# Designing a minibinder for a VapC family toxin

The target is a type II toxin-antitoxin system VapC family toxin from Acidimicrobiia.

Target sequence: MALVVDDHLLLDLLTETHPAWLADELQRHTVYTTGSWFYRVALAMRRWTGSGALSSRLTDLDPADQRRLLDKIGQLPEWIGLIGPRVLVPVMADLAVHRQPNLLTAEALAAALVTEATICVSVDSPLLRSGAADLEIGYRLV

Starting binder: MSRAERNARRIVREGLRKLRRLRAQGKRVRVAVIAPDPAHPGEPPRRYRVIETPGGLILVWTDPEGEIHVVVFSPEEREEFLREVEEEE

Predicted complex (target, then binder):
């Protein structure tokens, strides 16, 4: 069984502030994220003082945690899987034929579909939730 | 047509037949799992998934090294598969 985690949960993992339930899941499941969600975390780290919910979480970290997180950006831990565009793009294009979801949604659905993962998000996305339901993909709002 | 392509097409047809049987039983399903593949002695068995999406058909499997493989079929190929499966009845 596998999980695909969003950018906020990815940040939780990278800062080691993830909740106990996720720590338990990591022992039983392969964890993936998408390139776009990883990019959003990396971009927020580079901008530090930028706007948005992810950037706000970063400014709340103490300086030691900030430095630790910056060290991890260039070294996404190998135990977090990242499914590349060679595999995902054909699936994303197939999904877009009838639905035309945004890139972030298409990528998440494609990643979950090819890995048989449950999508785990920290913020509800009605479009992603609906697409997951249509594809019989597990969807978990935490 | 390569040997790998012939095998992929065989698996897709088997998956579509399985989906038809399950739907005839009243089940609402989109994915057929075809595994193991016994045609390859000395190789680990492979678990294939044949998936009907709104846009077509997808074949997915994970090799023993953990690499994910995907084939997306054209609309023409999808129709050909459906015709082949229907002719078997």
């Amino acid at each position: 069984m596998a999980l695909v985690v969003d950018d906020h949960l990815l940040l939780d993992l990278l800062t080691e502030t993830h909740p106990a339930w996720l720590a338990d899941e990591l022992q039983r499941h392969t964890v993936y994220t998408t390139g776009s969600w990883f990019y959003r975390v990396a971009l927020a780290m580079r901008r530090w003082t930028g706007s948005g919910a992810l950037s706000s979480r970063l400014t709340d970290l103490d300086p030691a945690d900030q430095r630790r997180l910056l060290d991890k950006i260039g070294q996404l831990p190998e135990w977090i899987g990242l499914i590349g565009p060679r595999v995902l793009v054909p699936v994303m294009a197939d999904l877009a034929v009838h639905r035309q979801p945004n890139l972030l949604t298409a990528e998440a659905l494609a990643a979950a579909l090819v890995t048989e993962a449950t999508i785990c998000v920290s913020v509800d996305s009605p479009l992603l939730r609906s697409g997951a339901a249509d594809l019989e993909i597990g969807y978990r709002l935490v | 047509m390569s040997r790998a392509e012939r095998n992929a097409r065989r698996i897709v047809r088997e998956g579509l037949r399985k989906l038809r049987r399950l739907r005839a039983q009243g089940k609402r399903v989109r994915v057929a799992v075809i595994a193991p593949d016994p045609a390859h002695p000395g190789e680990p068995p492979r678990r294939y998934r044949v998936i009907e999406t709104p846009g077509g058909l997808i074949l997915v499997w994970t090799d023993p090294e953990g690499e994910i493989h995907v084939v997306v079929f054209s609309p023409e190929e999808r129709e050909e598969f459906l015709r082949e499966v229907e002719e078997e009845e």

Every structure and binding effect described here is a computer prediction, not a measurement.

## I to F at position 68

Problem: Can this binder strand take an aromatic ring?

Solution: The substitution is predicted to weaken binding. Binder I68 rests against target V114, whereas the mutant cannot be placed reliably. The ring may be too bulky there.

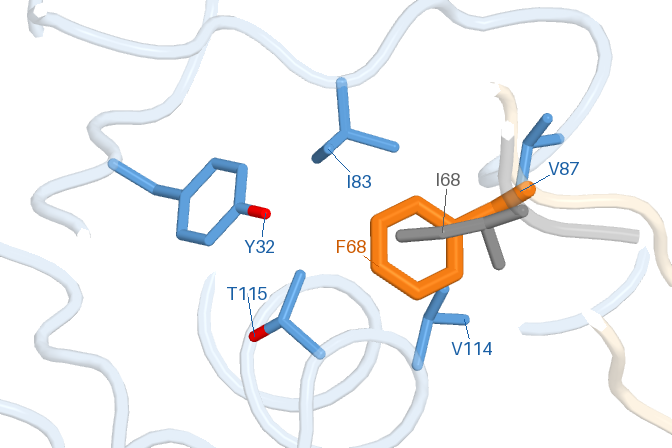
Position 68, I to F, near target V87 and V114, with the old side chain gray, the new one orange and target residues blue. Each close-up shows one of several predicted models, with close polar atoms joined by dashes; the text counts only contacts that most of the models share.

## R to H at position 30, I to V at 51, G to P at 56

Problem: How do these strand and loop changes combine?

Solution: The mutant ranks worse. Originally, binder I51 meets target L113, while R30 grazes target D134 to E136 and G56 grazes D94. The new binding arrangement is uncertain, and no single substitution can be blamed.

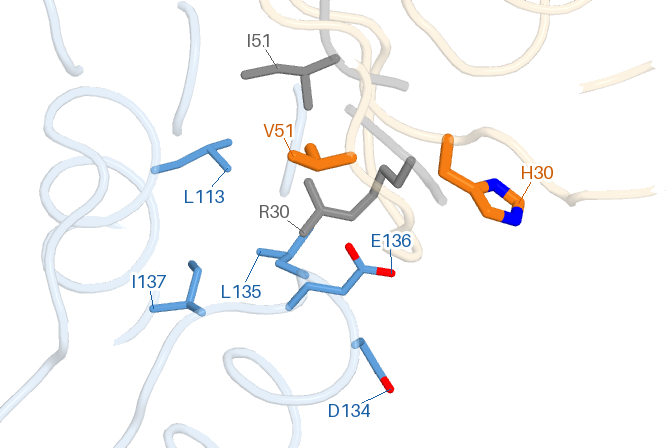
R to H at 30 and I to V at 51, overlaid on the earlier pose near target L113 and E136.

## V to R at position 29

Problem: What does a positive charge do in this loop?

Solution: It is expected to enhance affinity greatly. Like the valine, binder R29 only brushes target E136, but neighboring R30 gains a hydrogen bond to that residue's backbone. Attraction to this acidic patch may help, though the contacts hardly explain so large an effect. This mutant becomes the current lead.

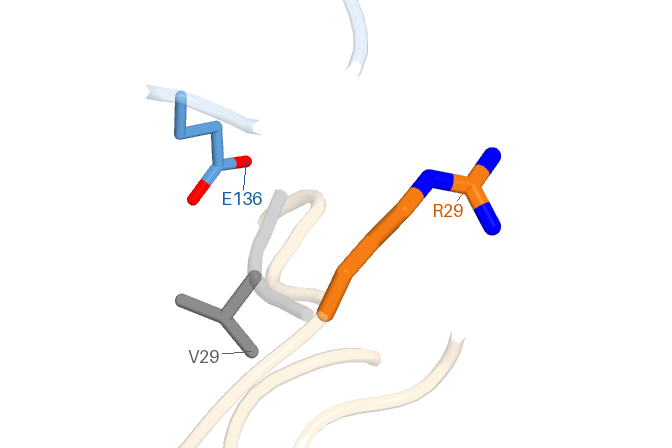
Position 29, V to R, beside target E136.

## V to F at position 60

Problem: Is there room for a larger hydrophobic residue?

Solution: The mutant ranks worse than the current lead. Binder F60 keeps valine's contact with target V114 and reaches E116, but binder R47 loses its salt bridge to E116, and R30 its hold on target E136. The ring seems to displace useful polar contacts.

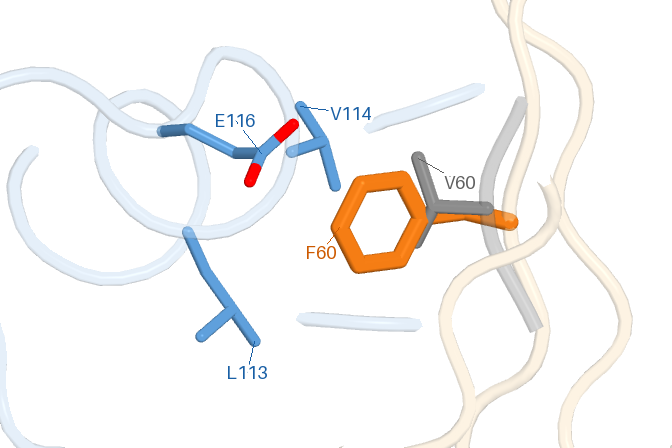
Position 60, V to F, near target V114 and E116.

## R to I at position 47, T to N at 53, G to T at 55

Problem: What follows from rearranging these polar groups?

Solution: Binding is predicted to weaken. Binder I47 cannot form arginine's salt bridge with target E116, and N53 drops threonine's hydrogen bond to target D94. Binder T55 now bonds to D94 and touches target H98, but several hydrophobic contacts elsewhere disappear. The individual effects cannot be separated.

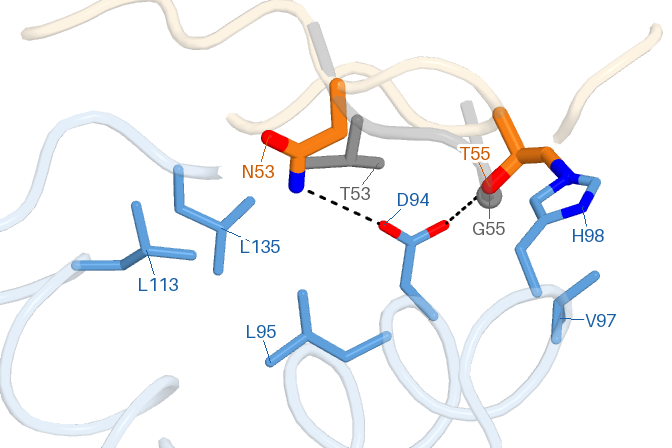
T to N at 53 and G to T at 55, near target D94 and H98.

## R to Q at position 30, R to H at 47, V to L at 70

Problem: How does the binder fare with these arginines replaced and a valine enlarged?

Solution: The combination is expected to reduce affinity. Binder Q30 loses arginine's hydrogen bonds to the backbone of target L135 and E136, and H47 lets go of target E116. Binder L70 keeps target V91 while trading V87 for P90. New hydrogen bonds from binder R29 apparently fail to compensate.

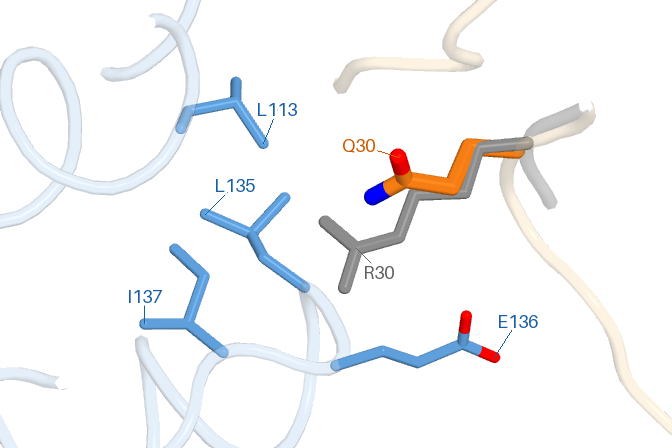
Position 30, R to Q, near target L135 and E136.

## R to I at position 49

Problem: Can a hydrophobic side chain stand in here?

Solution: This mutant ranks worse. Binder R49 forms a salt bridge with target E116 and hydrogen bonds to the backbone of L113 and V114. Isoleucine still touches E116 but can make neither kind of bond, which probably accounts for the drop.

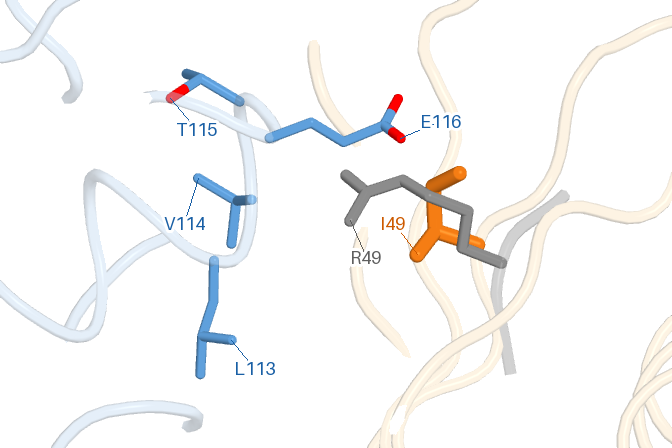
Position 49, R to I, beside target L113, V114 and E116.

## I to T at position 51

Problem: What happens with a smaller, polar residue?

Solution: Predicted binding is essentially unchanged. Binder T51 leans on target L113, as isoleucine does. Binder R28 gains a salt bridge to target E136 and R29 gains hydrogen bonds, while R30 and R49 give some up, perhaps an even trade. The current lead keeps I51.

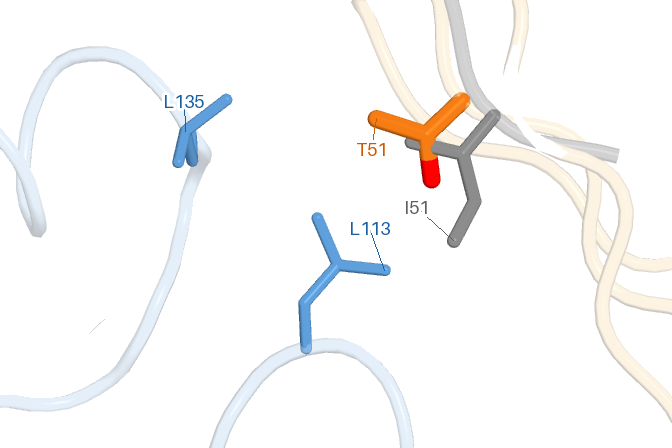
Position 51, I to T, near target L113 and L135.

## V to Y at position 70

Problem: How does tyrosine sit against the target's helix?

Solution: It is predicted to weaken binding severely. Binder V70 nestles against target V87 and V91, but with tyrosine no dependable complex emerges. A large ring with a polar tip is probably a poor match for this close hydrophobic fit.

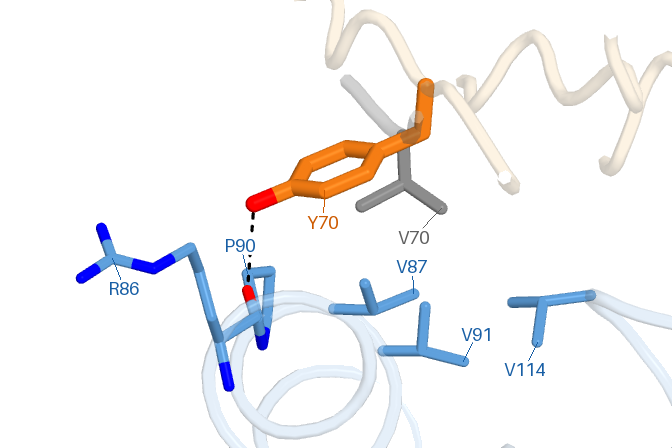
Position 70, V to Y, near target V87, P90 and V91.

## R to M at position 30, T to V at 53, P to V at 54

Problem: What does a more hydrophobic surface do?

Solution: The mutant ranks far worse, and its position on the target is unclear. The new side chains cannot reproduce the hydrogen bonds from binder R30 to target L135 and E136, or from T53 to target D94. Binder P54, which touches target H98, changes too, so the blame is uncertain.

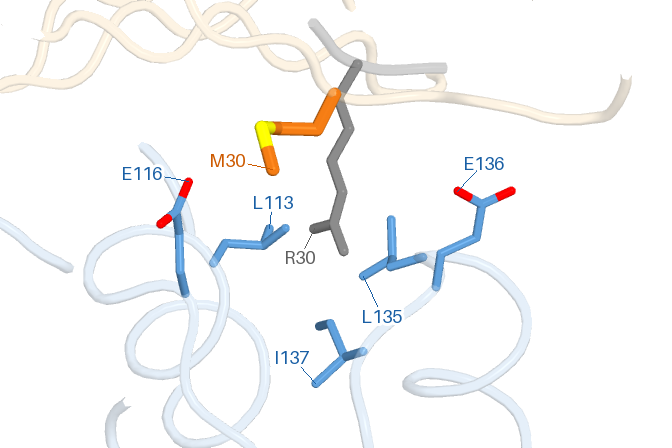
Position 30, R to M, near target L135 and E136.

## T to K at position 53, V to E at 60, I to V at 68

Problem: What comes of adding charges and trimming an isoleucine?

Solution: Expected affinity falls sharply, and no trustworthy binding mode remains. In the current lead, binder T53 bonds to target D94, while V60 and I68 cover target V114. Placing glutamate against that hydrophobic residue, near acidic target E116, is one plausible cause among these changes.

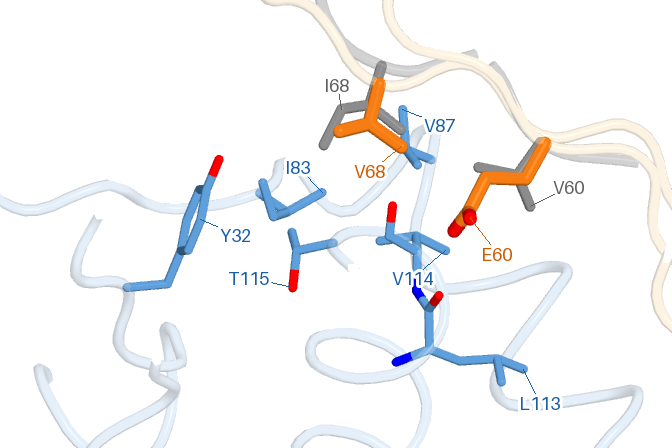
I to V at 68 and V to E at 60, overlaid on the earlier pose near target V87 and V114.

## R to K at position 47

Problem: Are lysine and arginine interchangeable here?

Solution: The lysine mutant ranks far worse. Binder K47 retains the charge but only skims target E116, losing the salt bridge, although the backbone of binder G56 gains a hydrogen bond to target D94. Arginine's reach and broad tip may matter. The contacts do not explain why this drop exceeds those of the earlier mutants lacking R47.

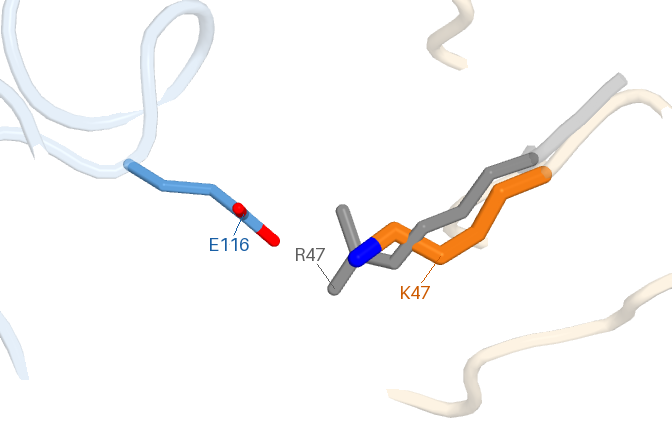
Position 47, R to K, beside target E116.

## I to Y at position 51, P to S at 54, G to Y at 55

Problem: How do hydroxyl-bearing side chains behave around this loop?

Solution: Together they are predicted to weaken binding. Binder Y51 adds a hydrogen bond to the backbone of target L113, while R49 loses its own. Binder Y55 reaches target H98 and R99, but S54 gives up proline's firm contact with H98. Binder R30 and V70 also shed contacts, so the losses may outweigh the gains.

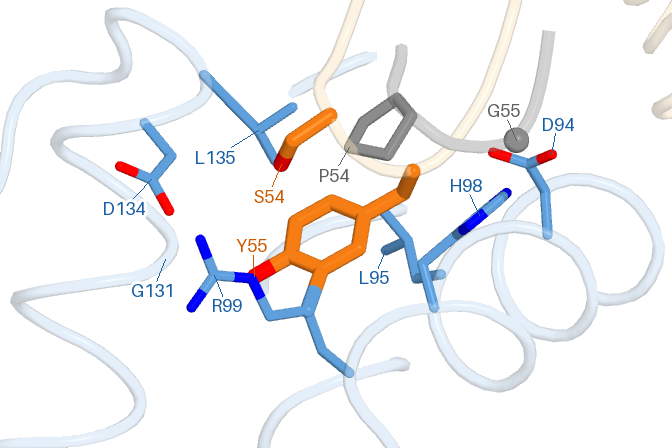
G to Y at 55 and P to S at 54, near target H98 and R99.

## F to M at position 73

Problem: Does swapping a ring for a flexible chain matter?

Solution: The mutant ranks about the same. Either binder residue makes only glancing contact with target D94, which likely explains the indifference. F73 stays.

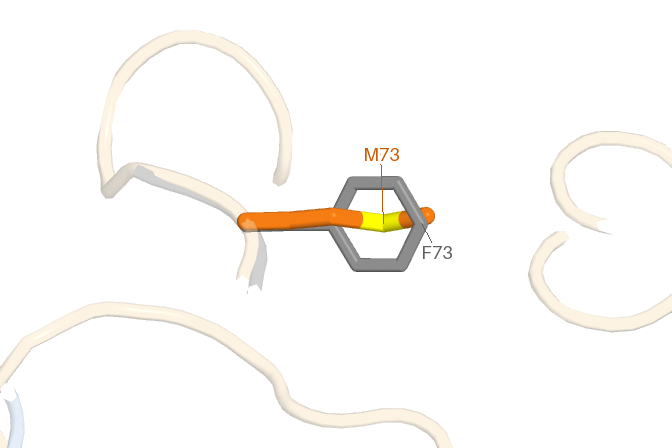
Position 73, F to M, with no target residue close enough to draw.

## P to W at position 54

Problem: What does tryptophan do in this loop?

Solution: It is predicted to strengthen binding. Where proline touches only target H98, binder W54 spreads across L95, H98, R99, P101, G131, D134 and L135. Its broad ring appears to fill unused space, and binder R29 also gains hydrogen bonds to target D134 and E136. This mutant, carrying R29 and W54, is now the current lead.

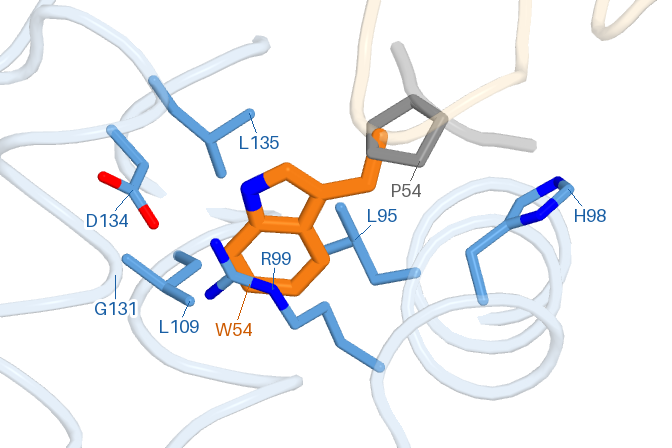
Position 54, P to W, among target L95, H98, R99 and L135.

## R to K at position 30, V to L at 72, P to K at 75

Problem: What do these lysines and a longer hydrophobic residue bring?

Solution: The mutant ranks better and becomes the current lead. Binder K30 preserves the hydrogen bond to the backbone of target E136 and adds close contact. Binder L72 keeps target P90 but leaves V91 and D94, while K75 reaches target H98, which proline did not. Target D134 gains a salt bridge from binder R29 and a hydrogen bond from W54, and binder G55 bonds backbone to backbone with target D94. No substitution can be credited alone.

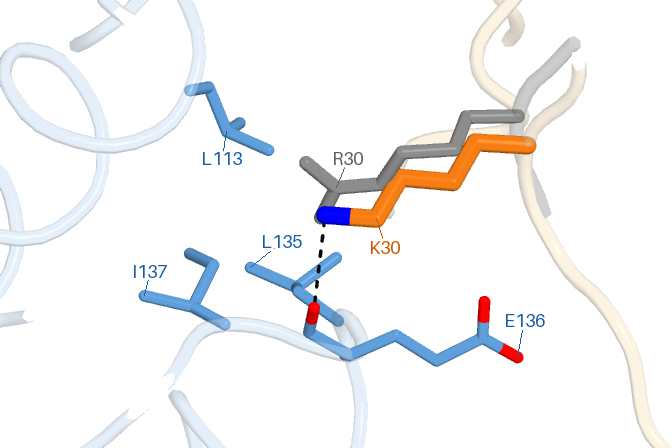
Position 30, R to K, near target L135 and E136.

## The final design and what the target wants

The last mutant is the best overall, ranking far better than the start. It carries R29, K30, W54, L72 and K75.

Final binder: MSRAERNARRIVREGLRKLRRLRAQGKRRKVAVIAPDPAHPGEPPRRYRVIETWGGLILVWTDPEGEIHVVLFSKEEREEFLREVEEEE

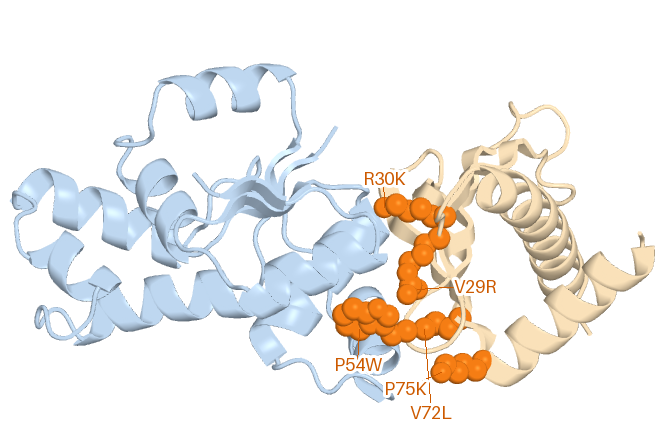
The final complex, with the target pale blue, the binder pale orange and side chains that differ from the start as orange spheres.

The predictions favor positive charge facing the target's acidic residues: arginine at binder positions 47 and 49 for E116, and R29 with a basic residue at 30 for D134 and E136. Even lysine is a poor substitute at 47.

They favor compact aliphatic side chains at binder positions 60, 68 and 70, against target V114 and V91, and disfavor aromatic rings at all three. Bulk pays off instead at binder position 54, where tryptophan covers the surface around target L95 and L135.

Binder T53 is worth keeping for its hydrogen bond to target D94, though it was only replaced alongside other changes, and L72 and K75 are likewise supported only in combination. Binder position 51 tolerates threonine, and 73 methionine, with no predicted gain.